# A nanobody against an Escherichia coli helix-turn-helix protein

The surface this nanobody covers runs from the end of one helix, through a glycine-containing loop and along the next helix, with a stretch near the C-terminus lying alongside. It belongs to a helix-turn-helix domain-containing protein from Escherichia coli. Every structure and outcome here comes from a prediction model, and no binding has been measured.

Target sequence: MDKNETLLLTTSRIREMLGGISRVTFLNWRKKWEAAGTPFPEPLHNLSVSSRHIYRYHDVVKFFESVGIISDSDNQ

Starting nanobody: QVQLVESGGGLVQAGGSLRLSCAASGSIFSILVMGWYRQAPGKQREVVATSDDNGYINYADSVKGRFTISRDNDKNTVDLQMNNLKPEDTADYYCRAIVELPDGLWRIYWGQGTQVTVSS

The two are predicted to dock like this:
């Protein structure tokens, strides 16, 4: 595996990894995760330009692992 | 645990139709996303069509207007109706689901795949 800690993800890319879900579905899932005490990671505020949220790949993968989702099964 | 089983693949002439079916069984609290991916020889696996838990359906551009996904939450099935098939639709087709388990964990499951071959 390459240097995953340097990869960055947009919200659109994250939704694609989850199967191309809608923005509304992703929002609903974030609310569920927060209510369960497992909130979705914070974006990188210093890299969030053009009003787009940018996330560190490592944070997103770690989150998916914590809720049971395995990222390696997502071939894109 | 959870198992996805595909059926309906086969050999068909260009312009023909096939219907793929996928059934999820096992200890399931809810199915969050269910859909179809495909992988042609020498290519990366790609999304074909998915149905999320809010009723949103996503299609790859290459299949829009020809393929229709339908989901039956009572049977935990997802079907893919493939019309006007083209040789470039030849691939292994895989069912994929994101499932919430009774313990609250979310898991991705894949089926074993079903082959679709479209001859010219």
């Amino acid at each position: 595996m390459d240097k995953n800690e340097t990869l960055l993800l947009t919200t659109s890319r994250i939704r694609e990894m989850l199967g191309g879900i809608s923005r509304v579905t992703f929002l609903n899932w974030r609310k569920k995760w927060e209510a369960a005490g497992t909130p979705f990671p914070e974006p990188l505020h210093n890299l969030s330009v053009s009003s787009r949220h940018i996330y560190r790949y490592h944070d997103v993968v770690k989150f998916f692992e914590s809720v049971g989702i395995i990222s390696d099964s997502d071939n894109q | 645990q959870v198992q996805l089983v595909e059926s309906g693949g086969g050999l068909v002439q260009a312009g023909g139709s096939l219907r793929l079916s996928c059934a999820a069984s096992g200890s399931i609290f809810s199915i969050l996303v269910m859909g179809w991916y495909r992988q042609a020889p020498g290519k990366q696996r790609e999304v074909v069509a998915t149905s999320d838990d809010n009723g949103y359906i996503n299609y790859a551009d290459s299949v829009k207007g020809r393929f229709t996904i339908s989901r039956d939450n009572d049977k935990n099935t997802v079907d893919l109706q493939m019309n006007n098939l083209k040789p470039e639709d030849t691939a292994d087709y895989y069912c994929r689901a994101i499932v919430e388990l009774p313990d609250g964990l979310w898991r991705i499951y894949w089926g074993q795949g079903t082959q679709v071959t479209v001859s010219s």

Numbering is sequential along each chain, not by an antibody scheme. At the start, the binder's CDR1 lies against target Trp29, and CDR2 covers target Gly19 to Thr25 and also reaches Trp29. CDR3 spans from target Met17 and Leu18 to Trp33 and the Val67 to Ile69 stretch. Each design is made from the running best and compared with it.

## W106P

W106P, in CDR3, is predicted to be severely damaging. The binder's Trp106 rests against target Trp29, Trp33 and Ile69, while its backbone hydrogen-bonds to those of Val67 and Ile69. Proline has neither the broad ring nor a backbone NH, and either loss could explain why the model no longer places the binder reliably.

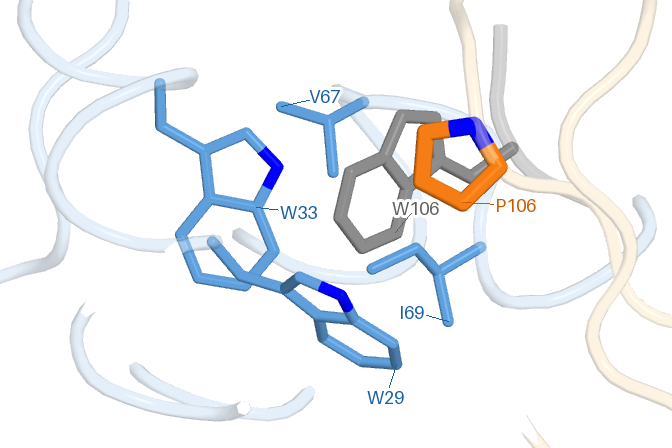
W106P beside target Trp29, Trp33, Val67 and Ile69, with the old side chain in gray, the new one in orange and target residues in blue. Each close-up shows one of several predicted models, with close polar atoms joined by dashes; some don't hold up in repeat predictions, and the text doesn't count them.

## L32P and D53A

With L32P in CDR1 and D53A in CDR2, predicted affinity falls sharply. Both original side chains touch target Trp29, and Asp53 also hydrogen-bonds to it. Alanine cannot make that bond and proline may distort CDR1, but no dependable complex emerges to show which matters more.

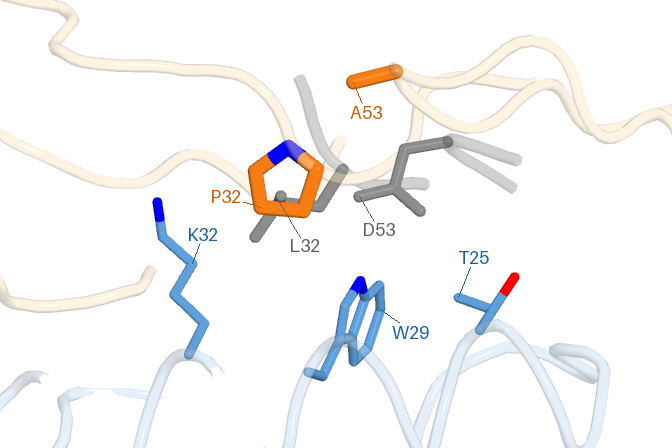
L32P and D53A with target Thr25, Trp29 and Lys32.

## R96V

R96V makes the nanobody far less likely to bind, by the model. Arg96 reaches from the base of CDR3 to hydrogen-bond with the backbone of target Met17. The valine design has no well-defined position, perhaps because so short a side chain cannot reach this edge of the site.

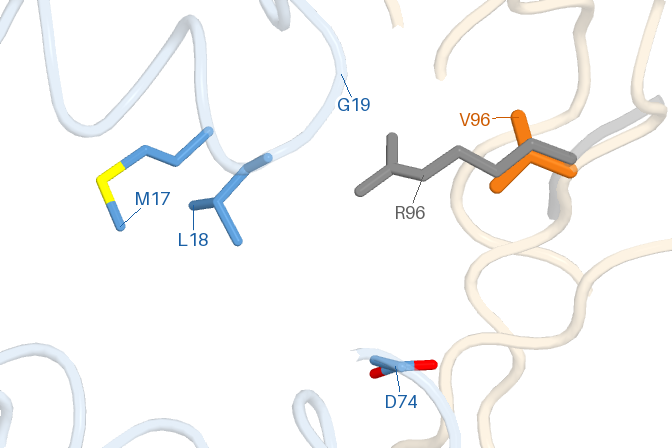
R96V with target Met17, Leu18, Gly19 and Asp74.

## N58F

N58F is predicted to be tolerated, with no real gain. Asn58 in CDR2 only grazes target Gly19 and Gly20, whereas phenylalanine settles against Gly20. Elsewhere, the binder's Arg107 loses touch with target Gly68. There seems to be room for a ring but little reward, and the starting design remains the running best.

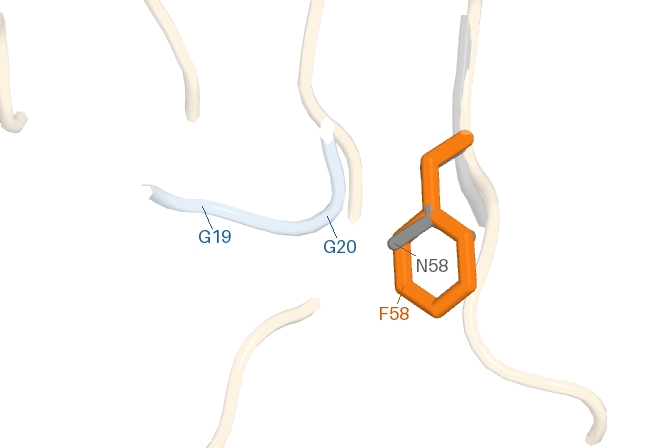
N58F beside target Gly19 and Gly20.

## D52S

Predicted affinity decreases with D52S. Asp52 in CDR2 fits against target Ile21 and Thr25 and hydrogen-bonds to Thr25 and to both the backbone and side chain of Ser22. A carboxylate suits the exposed NH groups and hydroxyls at the start of a helix. Serine probably cannot sustain that network, and the binder's placement becomes uncertain.

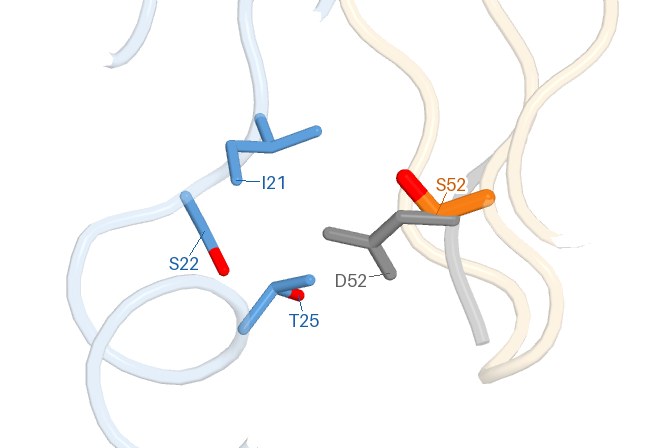
D52S with target Ile21, Ser22 and Thr25.

## L105R

The modelled interface improves with L105R, which becomes the running best. Leu105 in CDR3 lies against target Val67, but arginine only brushes it, and the neighbouring Arg107 loses its contact with Gly68. These contacts do not explain the gain, though they suggest that a hydrophobic side chain is unnecessary here.

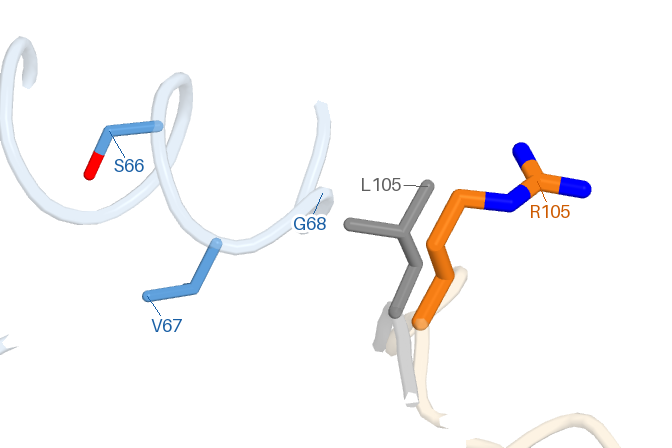
L105R near target Ser66, Val67 and Gly68.

## D53Q and I98V

Together, D53Q and I98V give much lower predicted affinity. Asp53 hydrogen-bonds to target Trp29, and Ile98 in CDR3 leans on target Leu18. Glutamine lengthens the first side chain and removes its charge, while valine shortens the second. The model finds no convincing arrangement, and this design alone cannot separate the two effects.

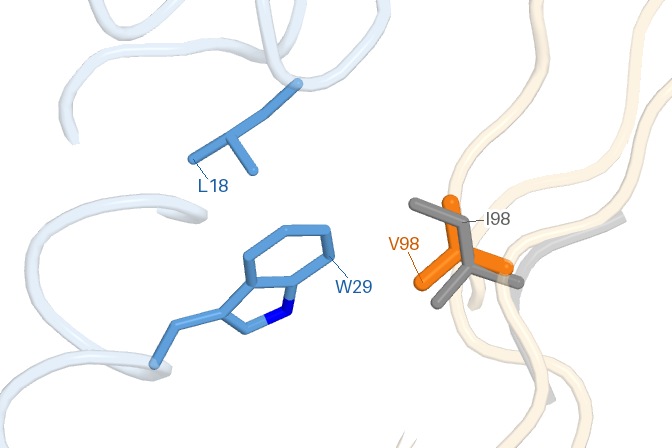
I98V with target Leu18 and Trp29.

## D53H

On its own, D53H is predicted to be highly damaging, leaving the complex poorly defined. Aspartate offers a compact hydrogen-bond acceptor to target Trp29. Histidine can also accept a bond, but its rigid ring may not present the acceptor in the right place.

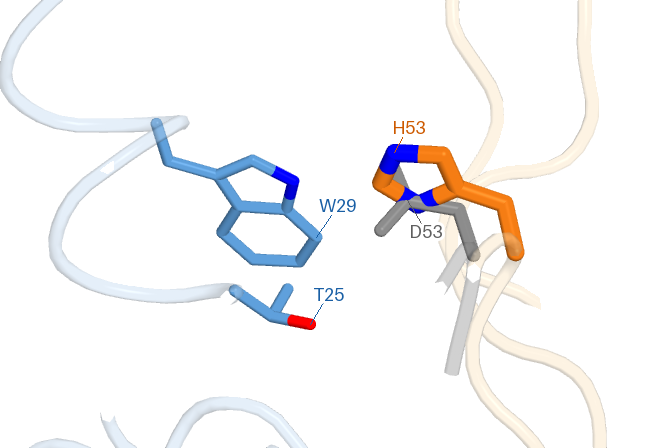
D53H beside target Thr25 and Trp29.

## E100M and W106F

The modelled interface deteriorates badly under E100M and W106F. In the running best, the binder's Glu100 forms a salt bridge with target Lys32, which methionine cannot keep. Phenylalanine stays aromatic but offers less surface than Trp106 to target Trp29, Trp33 and Ile69. Either change could account for the lack of a trustworthy complex.

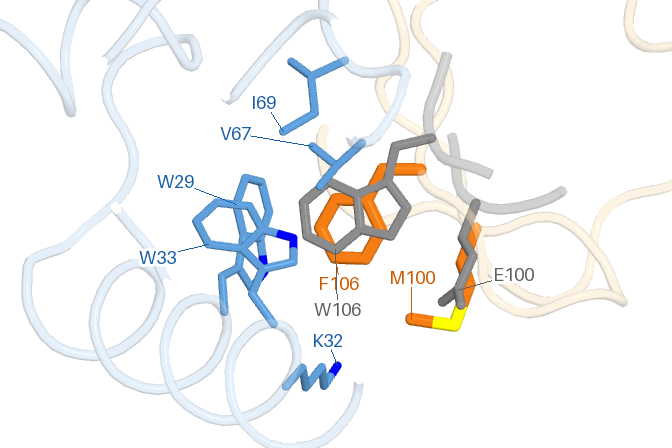
W106F and E100M with target Trp29, Lys32, Trp33, Val67 and Ile69.

## N54A and W106M

Combining N54A with W106M lowers predicted affinity greatly, and the model cannot settle on a binding mode. Asn54 in CDR2 only skims target Val24 and Thr25, whereas Trp106 is closely engaged with the target's tryptophans and Ile69. Exchanging that flat ring for flexible methionine is the likelier cause, although it is not tested alone.

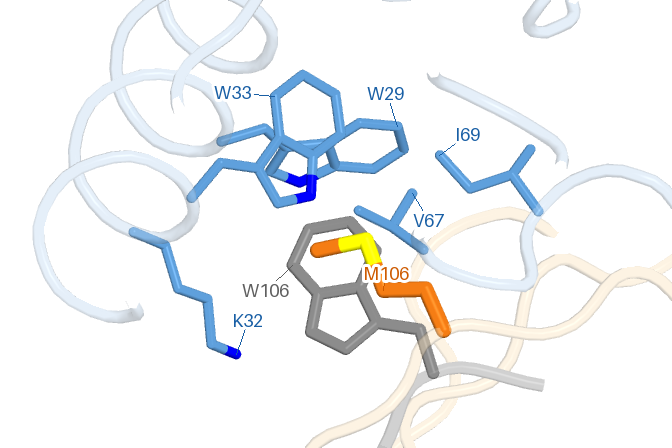
W106M with target Trp29, Lys32, Trp33, Val67 and Ile69.

## R96W and D103S

R96W with D103S is predicted to be advantageous, and both join L105R in the running best. Trp96 gives up arginine's hydrogen bond to target Met17 and instead covers Leu18 and Gly19. The binder's Asn58 gains a hydrogen bond to the Gly19 backbone, and Ile98 now reaches target Trp29.

Position 103 makes no lasting contact as either residue, so the tryptophan is the more plausible source of the gain, though the pair is not separated. Given the valine result, position 96 may need reach and bulk more than charge.

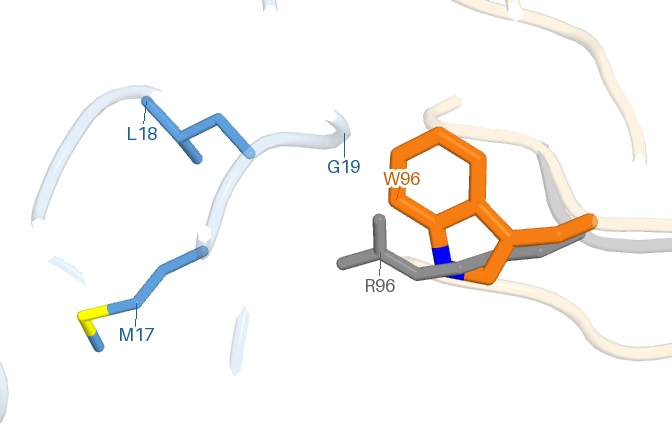
R96W with target Met17, Leu18 and Gly19.

## L32G and P102S

Predicted affinity increases with L32G and P102S, and both are carried into the running best. The binder's Gly32 keeps only a faint contact with target Trp29, where leucine sat firmly, and position 102 has no persistent contact before or after.

Around them, the binder's Val33 gains target Ile21, and Asp53 adds a hydrogen bond to Thr25 while easing off Trp29 apart from its hydrogen bond. At target Gly19, Thr50 sits less closely and Asn58 loses its bond. Removing the leucine may let the loops reseat, but a freer CDR3 without its proline could also contribute.

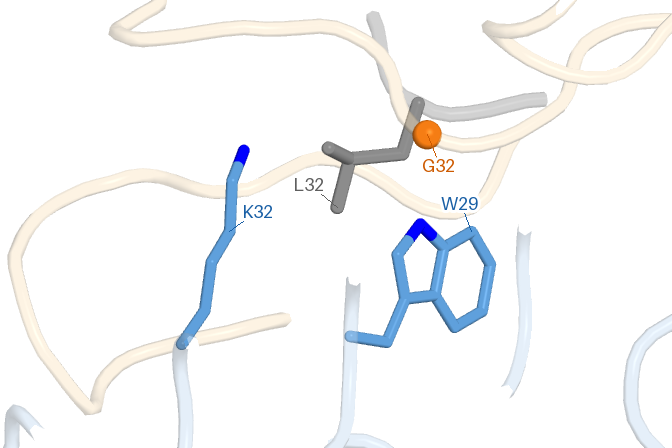
L32G near target Trp29 and Lys32.

## D53S and N58G

D53S paired with N58G leaves the design much less likely to bind, by the model. Ser53 hardly reaches target Thr25 and Trp29, losing aspartate's hydrogen bonds to both, and Gly58 gives up asparagine's contact with target Gly20. The binder's Ser30 gains a bond to target Lys32, and Ile98 replaces Ile108 against target Ile69, but these evidently do not compensate. Both shortened side chains may share in the loss.

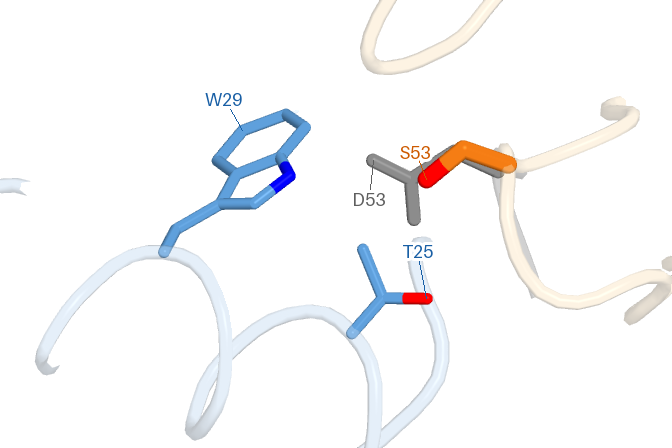
D53S with target Thr25 and Trp29.

## D53Q and S103R

Predicted affinity is essentially unchanged by D53Q and S103R, so the running best stands. Gln53 keeps the hydrogen bond to target Trp29 but drops the one to Thr25, which the binder's Asn54 picks up. Arg103, like serine, only just touches target Ala36. Glutamine can therefore serve at 53 in this setting. That casts suspicion on I98V in the earlier pairing, although the surrounding residues now differ.

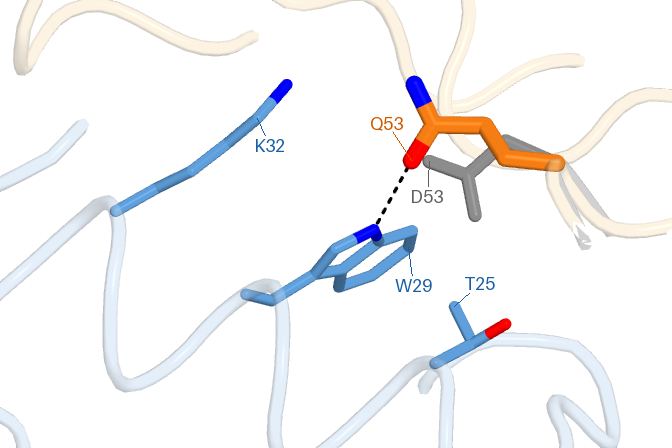
D53Q with target Thr25, Trp29 and Lys32.

## G32S

G32S lowers predicted affinity. Serine restores closer contact with target Trp29, and the binder's Thr50 and Asn58 regain their earlier contacts at Gly19. However, Asp53 loses its bond to target Thr25, and Trp106 parts from target Lys32. Even a small side chain here appears to push the binder back toward its previous seating.

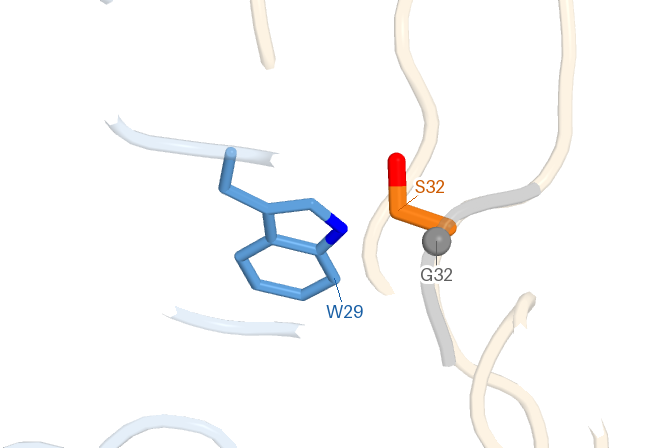
G32S beside target Trp29.

## V33Y and I98D

A steep drop in predicted affinity follows V33Y and I98D. The binder's Val33 nestles against target Ile21 and Trp29, and Ile98 against Leu18 and Trp29. Tyrosine may crowd this hydrophobic patch, and aspartate would bring a charge into it. With no reliable model of the complex, both explanations remain inferences.

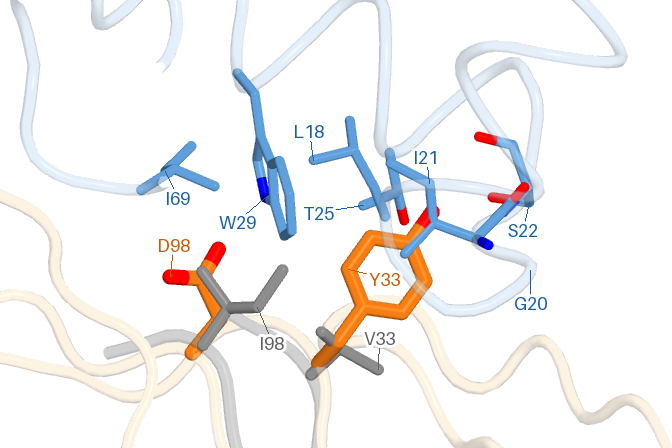
V33Y and I98D laid onto the earlier design's pose, with target Leu18, Gly20, Ile21, Ser22, Thr25, Trp29 and Ile69.

## D53E and W106Q

With D53E and W106Q, the modelled interface deteriorates. Glu53 lies against target Thr25 and Trp29 but hydrogen-bonds only to Trp29, while the binder's Asn54 bonds to Thr25. Gln106 touches target Trp33 and Ile69, hydrogen-bonds to Trp33, and moves its backbone pairing from Val67 to Ile69. It loses tryptophan's contacts with Trp29 and Lys32, a plausible cost, though the glutamate may contribute too.

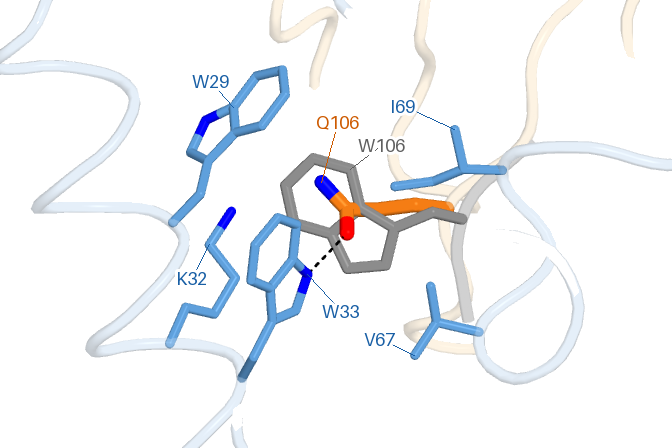
W106Q with target Trp29, Lys32, Trp33, Val67 and Ile69.

## I98M and E100W

The pair I98M and E100W is predicted to be very damaging. Met98 keeps target Leu18 and Trp29 and adds Ile69, while Trp100 lies against target Lys32 in place of the salt bridge. The binder's Asp53 loses its bond to Thr25, and Trp106 loses Lys32. The added hydrophobic contact seems a poor exchange for the polar interactions, but neither change is isolated.

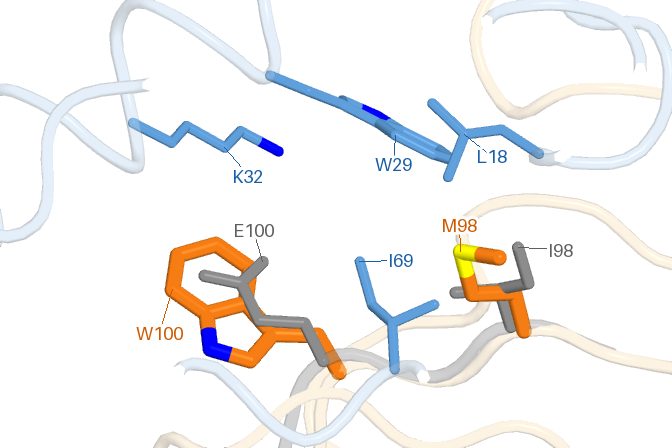
I98M and E100W with target Leu18, Trp29, Lys32 and Ile69.

## G32Y

Predicted affinity is lower with G32Y. The tyrosine meets target Trp29 and Lys32, and contacts at Gly19 return as they did with serine. Meanwhile the binder's Val33 loses target Ile21, Asp53 loses Thr25, and Glu100 loses its salt bridge. Both small and large side chains thus fare worse than glycine, probably because they disturb neighbouring interactions.

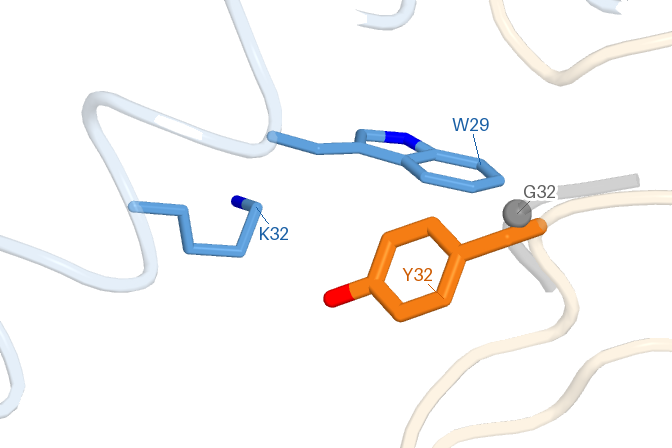
G32Y with target Trp29 and Lys32.

## The final design and what the target wants

The best design overall carries L32G, R96W, P102S, D103S and L105R. Its predicted affinity is far higher than that of the start, and its interface is modelled with confidence.

Final nanobody: QVQLVESGGGLVQAGGSLRLSCAASGSIFSIGVMGWYRQAPGKQREVVATSDDNGYINYADSVKGRFTISRDNDKNTVDLQMNNLKPEDTADYYCWAIVELSSGRWRIYWGQGTQVTVSS

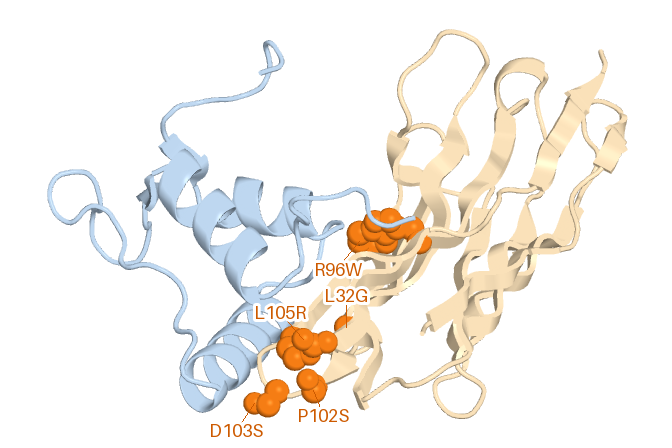
The whole final complex, with the target in pale blue, the binder in pale orange and side chains that differ from the start as orange spheres.

The predictions favor a hydrophobic centre built around target Trp29. The binder's Trp106 spans Trp29, Lys32, Trp33 and Ile69 and pairs its backbone with Val67, and every design replacing it fares worse, though only proline is tested alone. Medium-sized branched side chains at binder positions 33 and 98 cover target Ile21, Leu18 and Trp29, and Ile108 adds contact with Ile69. Position 96 appears to need a long or large side chain, with tryptophan over target Leu18 and Gly19 in the best design.

Around this centre, the model favors well-placed polar groups: Asp52 at target Ser22 and Thr25, an acceptor such as Asp53 for Trp29, and Glu100 opposite Lys32. The binder's Thr50 and Tyr56 complete the cover of the target's Gly19 to Ser22 loop, and Arg107 hydrogen-bonds to target Asn75. Glycine is preferred at binder position 32, and the peripheral positions 102, 103 and 105 accommodate polar residues.

The predictions argue against proline at 106, valine at 96, serine at 52, histidine at 53 and a side chain at binder position 32. Less certainly, because the changes come in pairs, they also discourage bulk at binder position 33, charge at 98 and loss of the acid at 100.